The surface this binder covered ran from the target's helices across several strands and out to its C-terminal tail. It offered a cluster of lysines and arginines, some exposed hydrophobic side chains and a few acidic ones. The target was an HTH domain-containing protein from Bacteroidaceae, possibly just one domain of it, and the binder was an antibody Fv.

Target sequence: MKLMLPKDCPKIAQSTLEAIIQNPYITIGQLSEVLKLSERTIKNRIVLLKREGLITRIGSRTSGYWEVFNNV

Starting design: VH: QVQLVQSGAEVKKPGASVKVSCKASGYTFTYYNIHWVRQAPGQGLEWMGRIVAYSGDTKYAPRLQDRVTMTRDTSTSTVYMELSSLRSEDTAVYYCARILPVGRDYWGQGTTVTVSS VL: DVVMTQSPLSLPVTLGQPASISCKSSQSLEDILDINQLNWFQQRPGQSPRRLIYEASNRDSGVPDRFSGSGSGTDFTLKISRVEAEDVGVYYCMQSFQYPFTFGQGTRLEIK

Co-folded model of the target and the binder:
């Protein structure tokens, strides 16, 4: 099944957003492992996604999760 | 332009239920969460919960979670908040709001619910 | 629940003078990216609330630059550099760090 992404999702962050949509509980470390990117790169992608209003973080570093907002 | 329009004022007796509607327009309804916030007369704001319009997933304030139900109808772009077992302390203005992490928030005009015997 | 405590609860200000409102949280609001999930809302008399500030210090679109937010962790401040007549109302901080979201008690700003 192909995952649908918001039209305004920056290209560089699309794989990161896709992984978060598939698992809203995914950690920075797990994203780094799955996408084969450094944790610094993952954090930069996440900051971009937050700035575009596409995700937010809820809760603590270890027991929290991501909420995703779709934009047209 | 984004607009949230709520149903009209309600007067209820203790023990009854109330269901307030919030019709969204001017944006893609399923892309954003809707929050409910209430304000008792002369009092501050109280967050009641939120619903994810796409999935219908909800989070409620623990103080209310056994009495509140939030639903949505994607075909009419409408969110509903139902509060049961009403008490006088539930007398308040009830707001629906589209609140984003980044980007302008939009609020309904408010719905006054009065609970009196 | 995260408790949000505002001070003062009542703030009479002379027109054109600065105003400052404090908000303290019962735990840190810094998220995994070191971003503070603290918001400021304004409610003018008879109106619905409106967000002024998100992430502690970012103004929402259309908010005048006389409003500024600052602080981190558990201590936050909203400042109005020069109060105007239209600023009369109640100001609320709200944390969006974790559910349930919670508001401060509100600060009523009045022109004296």
């Amino acid at each position: 099944m192909k995952l649908m992404l918001p039209k305004d999702c920056p290209k560089i962050a699309q794989s990161t957003l896709e992984a978060i949509i598939q698992n809203p509980y995914i950690t920075i470390g797990q994203l780094s492992e799955v996408l084969k990117l450094s944790e610094r790169t993952i954090k930069n992608r996440i900051v971009l996604l937050k700035r575009e209003g596409l995700i937010t973080r809820i809760g603590s570093r270890t027991s929290g999760y991501w909420e995703v907002f779709n934009n047209v | 332009q984004v607009q949230l329009v709520q149903s009209g004022a309600e007067v209820k007796k203790p023990g009854a239920s109330v269901k307030v509607s919030c019709k969204a327009s001017g944006y893609t309804f399923t892309y954003y969460n809707i929050h409910w916030v209430r304000q008792a007369p002369g009092q501050g704001l109280e967050w009641m919960g939120r619903i994810v319009a796409y999935s219908g997933d909800t989070k409620y304030a623990p103080r209310l979670q056994d009495r509140v139900t939030m639903t949505r109808d994607t075909s009419t772009s409408t969110v509903y908040m139902e509060l049961s077992s009403l008490r006088s302390e539930d007398t308040a203005v009830y707001y629906c709001a589209r609140i984003l992490p980044v980007g302008r928030d939009y609020w309904g005009q408010g719905t006054t619910v009065t609970v009196s015997s | 629940d995260v408790v949000m405590t505002q001070s003062p609860l009542s703030l009479p200000v002379t027109l054109g003078q600065p105003a400052s409102i404090s908000c303290k949280s019962s735990q840190s609001l810094e998220d995994i990216l070191d971003i503070n999930q603290l918001n400021w809302f304004q409610q003018r008399p008879g109106q619905s609330p409106r967000r002024l500030i998100y992430e502690a210090s970012n103004r929402d679109s259309g908010v005048p630059d006389r409003f500024s937010g600052s602080g981190s962790g558990t201590d936050f401040t909203l400042k109005i550099s020069r109060v105007e007549a239209e600023d009369v109302g109640v100001y609320y901080c709200m944390q969006s760090f974790q559910y349930p979201f919670t508001f401060g008690q509100g600060t009523r700003l009045e022109i004296k």

Every structure and outcome here was a computer prediction, with nothing measured at the bench. Binder residues are marked HC (heavy chain) or LC (light chain), and unmarked residues are the target's. Numbering runs sequentially along each chain, without an antibody scheme.

At the start, CDR-L1 lay against the basic cluster, with LC I32 tucked among I28, R57, R61 and W66. CDR-L3 covered I58 and G59, while the heavy chain reached T56, E67 and the tail. Each mutant was built on and compared with the baseline, the best design up to that point.

LC S96N left the modelled interaction about as strong as before. Serine at this CDR-L3 position only grazed R57 and I58, and the larger, still polar asparagine did likewise. The serine stayed.

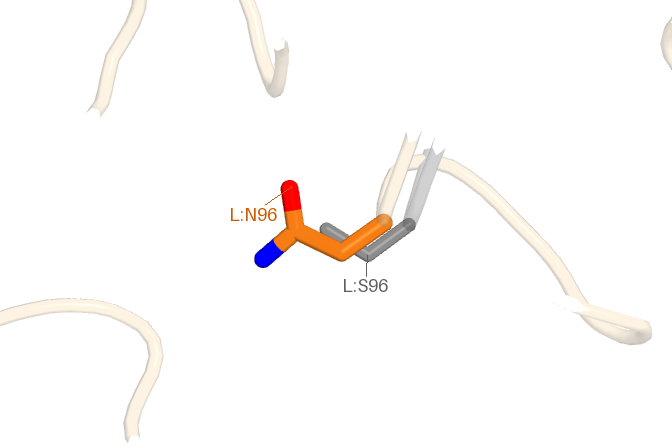
LC S96N, with no target residue near enough to draw; close-ups show the old side chain in gray, the new in orange and any target residues in blue. Only one of the repeated predictions is pictured each time, with dashes for its possible hydrogen bonds; the text follows the consensus of the predictions, so the two can differ.

LC D31R was computed to be highly unfavorable. The CDR-L1 aspartate had formed a salt bridge with K50 and rested against R57, whereas the mutant could not be placed reliably on the target. A positive charge among these basic residues was probably repelled.

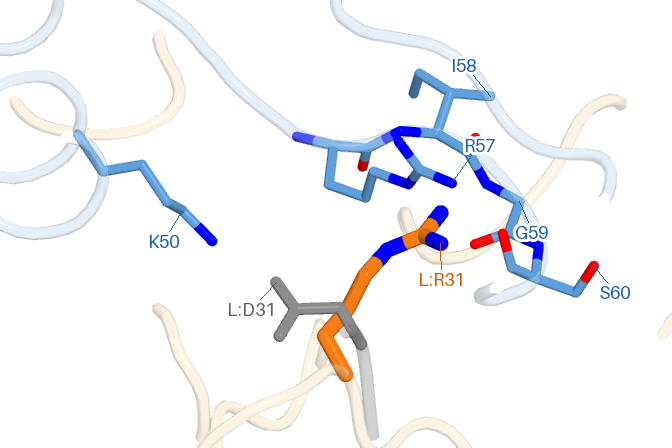
LC D31R laid onto the earlier design's pose, with target K50, R57, I58, G59 and S60.

With HC V102T + HC D105E + LC I32S, the modelled interaction became much weaker, and no dependable binding arrangement emerged. The two CDR-H3 residues had made little or no contact, while LC I32 had been well enclosed. Swapping that hydrophobic side chain for a small polar one was a plausible cause, though it was not tested alone.

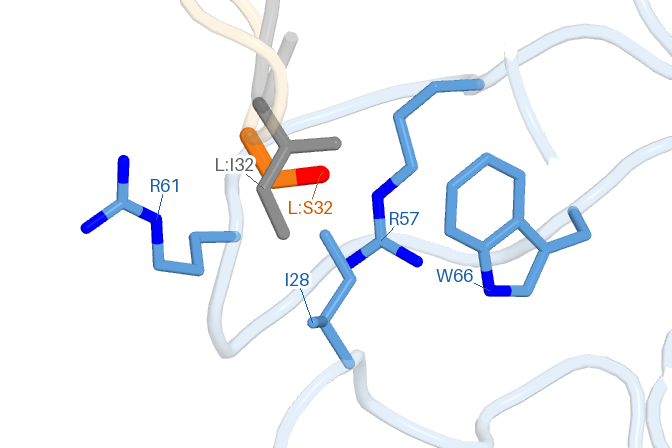
LC I32S among target I28, R57, R61 and W66.

HC N33M made no appreciable difference to predicted binding. Methionine kept this CDR-H1 position's contact with F69 and also reached E67, but the extra reach brought no evident benefit, and the baseline stood.

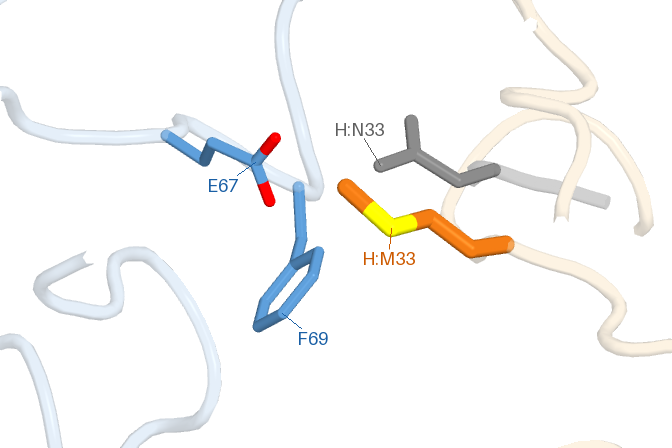
HC N33M beside target E67 and F69.

HC D105N strengthened the modelled interaction and became the baseline. Neither side chain at this CDR-H3 position made lasting contact with the target, but elsewhere LC E55 gained a salt bridge with R51. Removing the negative charge may have acted indirectly, by changing how the loops settled.

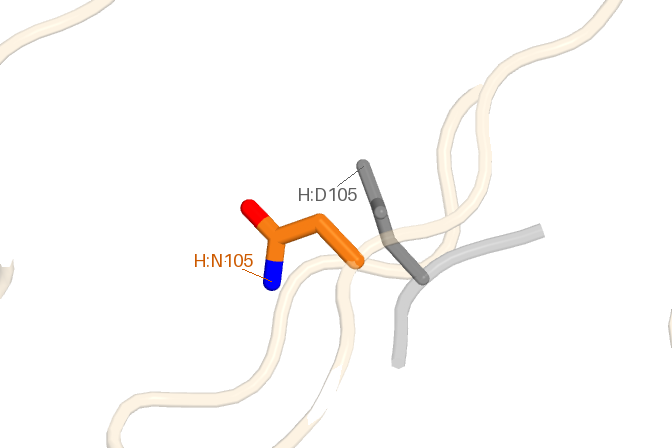
HC D105N, with no target residue close enough to show.

The pair HC P101S + HC V102A was computed to be strongly unfavorable. In CDR-H3, the proline had pressed against T56 and F69, and the valine had brushed K50 and R51. The mutant's position on the target was uncertain, perhaps because the loop lost rigidity and hydrophobic surface at once.

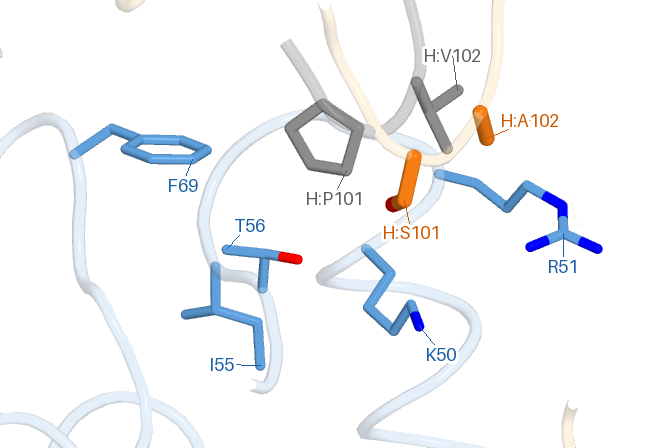
HC P101S + HC V102A near target K50, R51, I55, T56 and F69.

After HC Y31L, the modelled interaction was weaker. The CDR-H1 tyrosine had lain along N70 and N71, with a backbone-to-backbone hydrogen bond to N70. Leucine kept only the packing against N70, and a hydrogen bond from HC N33 to E67 also disappeared. The smaller, purely hydrophobic side chain seemed a poorer match for this polar tail.

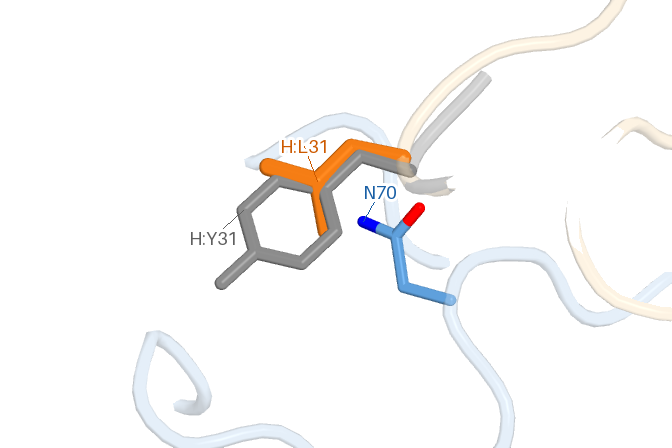
HC Y31L at target N70, with the old binder laid onto the new pose.

HC Y31R + HC T58I + LC I32F came out unfavorable in the calculation. The arginine gave up N70 but formed a salt bridge with D8 and hydrogen bonds to the backbone of E52 and G53. HC position 58 stayed clear of the target. The phenylalanine kept the isoleucine's contacts and added I46, which neighboring LC L33 lost. Crowding in CDR-L1 was one possibility, but the replacements' effects could not be separated.

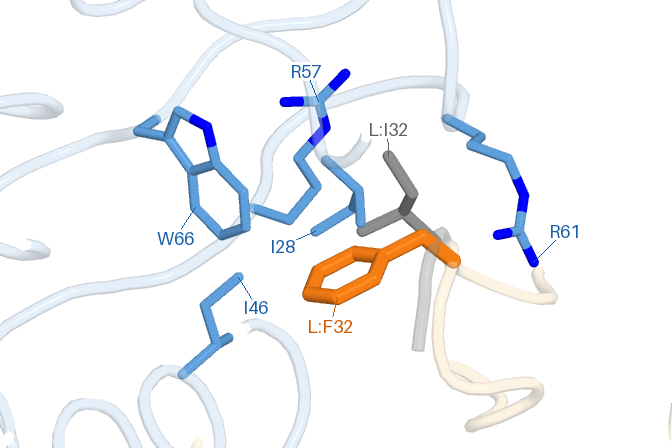
LC I32F among target I28, I46, R57, R61 and W66.

Combining HC R50T + LC F97Y greatly weakened the modelled interaction and left no trustworthy placement. HC R50 in CDR-H2 had formed a salt bridge with E67, which a short, neutral threonine could not reproduce. LC F97 had packed against G59 and hydrogen-bonded to it through the backbone, as tyrosine could in principle do too. Chemistry made the lost charge the likelier cause, without settling the matter.

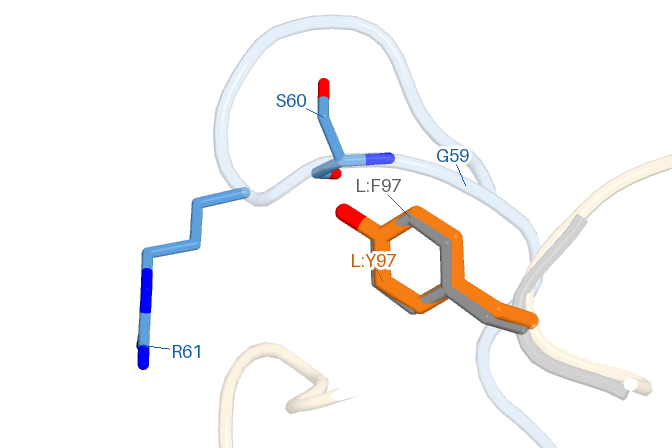
LC F97Y next to target G59, S60 and R61.

HC P101S on its own was computed to be unfavorable. The serine let go of T56 and F69, and HC N33 lost its hydrogen bond to E67, although LC F97 picked up S60. The setback was smaller than with HC V102A alongside, suggesting that the valine had contributed something.

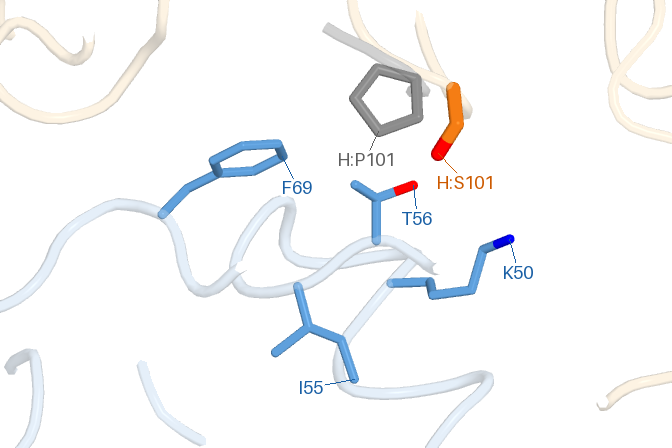
HC P101S with target K50, I55, T56 and F69.

The modelled interaction got far weaker with LC L33I + LC Y99R, and the complex could not be predicted with confidence. The leucine had leaned on K43 and I46, while the CDR-L3 tyrosine had covered I58 and hydrogen-bonded to E67. Arginine might seem a natural partner for E67, but losing the ring could have cost more, as could the isoleucine's different branching.

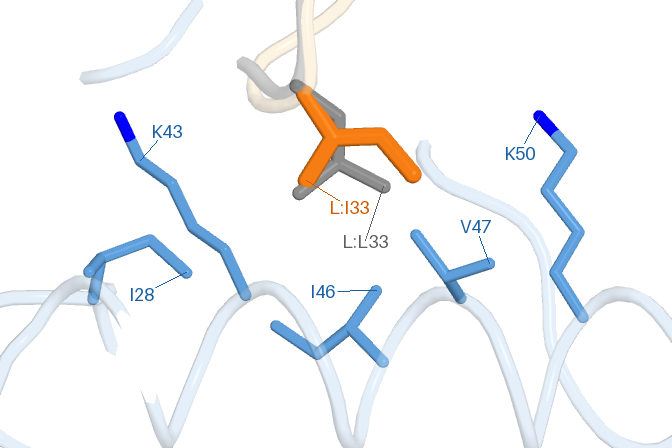
LC L33I facing target I28, K43, I46, V47 and K50.

LC D34G was computed to be roughly neutral and was not kept. Glycine removed a salt bridge with R61, and both the LC D31 bridge to K50 and the LC I32 backbone hydrogen bond to R61 went too. The contacts did not explain this tolerance, though exposed polar pairs often add little because water competes for them.

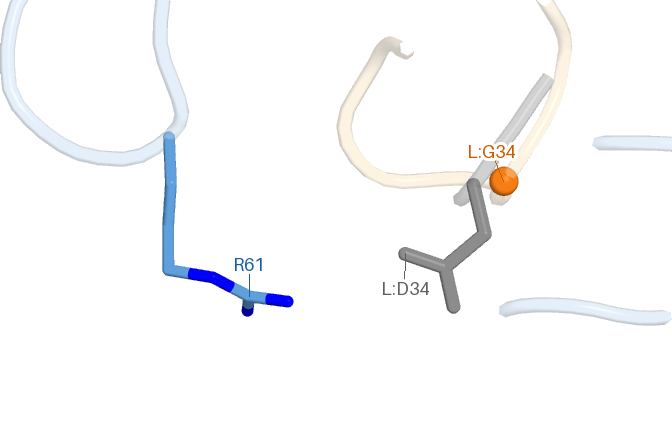
LC D34G beside target R61.

With HC Y31R + LC L33M + LC N36S, the modelled interaction grew stronger, and all three entered the baseline. The arginine again paired with D8 and the backbone of E52 and G53, and it lay against L54. Methionine preserved the contacts with K43 and I46, while LC position 36 remained off the target. Elsewhere, LC I32 gained T27 and LC F97 gained S60, but the links from HC N33 to E67, HC P101 to F69 and LC D31 to K50 were lost. The arginine's network was an appealing explanation, yet the same replacement had appeared in a weaker mutant, so its companions mattered.

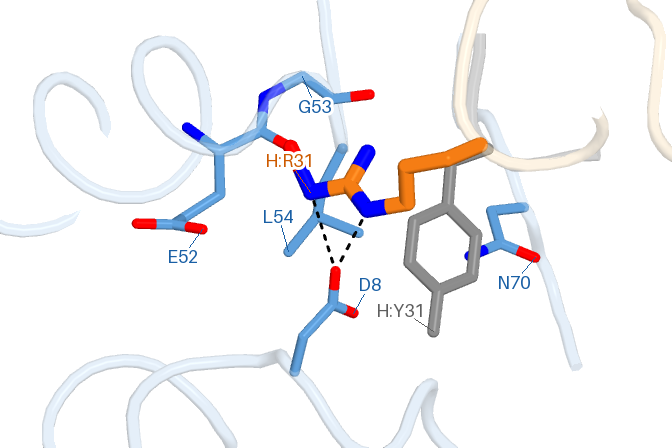
HC Y31R with target D8, E52, G53, L54 and N70, the old binder laid onto the new pose.

HC V52I + LC I32W + LC E55D was computed to be very unfavorable. HC position 52 made no consistent contact before or after, and the shorter acid in CDR-L2 retained a salt bridge with K50. Tryptophan added I46 but lost the backbone hydrogen bond to R61. HC V102 and LC Q37 also gained contacts, so touching more of the target was no guarantee of improvement. The bulky ring may have strained CDR-L1, although nothing isolated its effect.

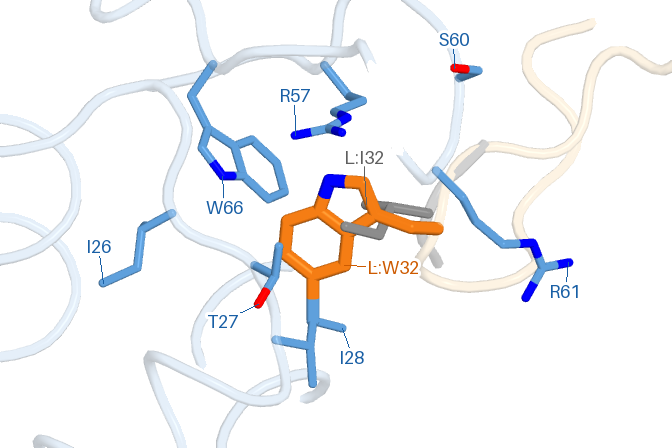
LC I32W among target I26, T27, I28, R57, S60, R61 and W66.

HC N33A + HC P101S was computed to be favorable, and the pair was carried forward. Both new side chains made only glancing contact, alanine with F69 and serine with K50 and T56. Meanwhile HC R31 gained N71 and a hydrogen bond to the F69 backbone, and HC V102 settled against K50. Since this serine had hurt earlier, its effect apparently depended on context. The alanine, the intervening replacements or both may have let the loops seat differently.

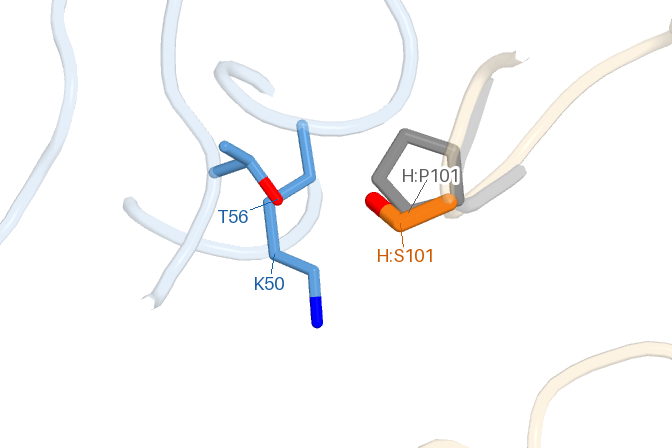
HC P101S near target K50 and T56.

HC R31D made the modelled interaction weaker. Aspartate found a hydrogen bond to N70, and HC A33 moved against F69, but the arginine's bonds to the E52 and F69 backbone were gone. A negative charge now sat close to D8 in place of a salt bridge, which supported a preference for a long, positive side chain here.

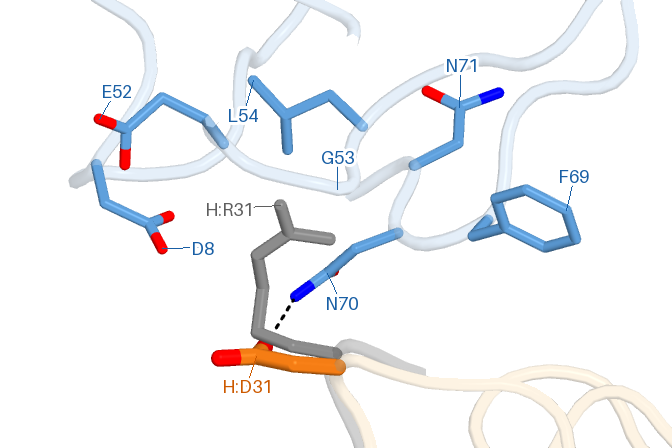
HC R31D with target D8, E52, G53, L54, F69, N70 and N71.

The best design overall carried HC Y31R + HC N33A + HC P101S + HC D105N + LC L33M + LC N36S. Its interface was confidently predicted, and its modelled interaction was much stronger than the starting design's.

Final design: VH: QVQLVQSGAEVKKPGASVKVSCKASGYTFTRYAIHWVRQAPGQGLEWMGRIVAYSGDTKYAPRLQDRVTMTRDTSTSTVYMELSSLRSEDTAVYYCARILSVGRNYWGQGTTVTVSS VL: DVVMTQSPLSLPVTLGQPASISCKSSQSLEDIMDISQLNWFQQRPGQSPRRLIYEASNRDSGVPDRFSGSGSGTDFTLKISRVEAEDVGVYYCMQSFQYPFTFGQGTRLEIK

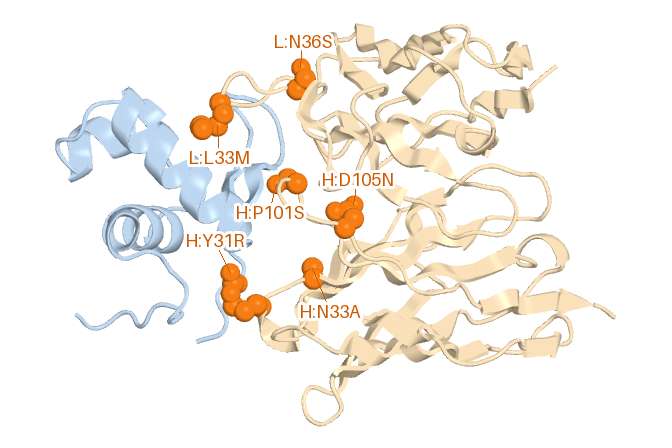
The whole final complex, with the target in pale blue, the binder in pale orange and side chains that differ from the start as orange spheres.

On the light chain, the predictions favored medium-sized hydrophobic residues: isoleucine at LC 32 against I28, R57, R61 and W66, and methionine or leucine at LC 33 against K43 and I46. Aromatic LC F97, LC Y99 and LC F101 covered the stretch from I58 to S60. Acidic LC D31 and LC E55 suited the basic cluster, whereas the acid at LC 34 was dispensable.

On the heavy chain, they favored arginines at HC 31 and HC 50, facing D8 and E67, with valine at HC 102 and neutral asparagine at HC 105. HC V52 and HC Y54 supplied packing along the tail, and small residues at HC 33 and HC 101 worked as a pair alongside HC R31. The clearest things to avoid were like charges, namely arginine at LC 31 and aspartate at HC 31. Every mutant that shrank or enlarged LC I32, or removed HC R50 or LC Y99, was also predicted to bind more weakly, though each carried other replacements too.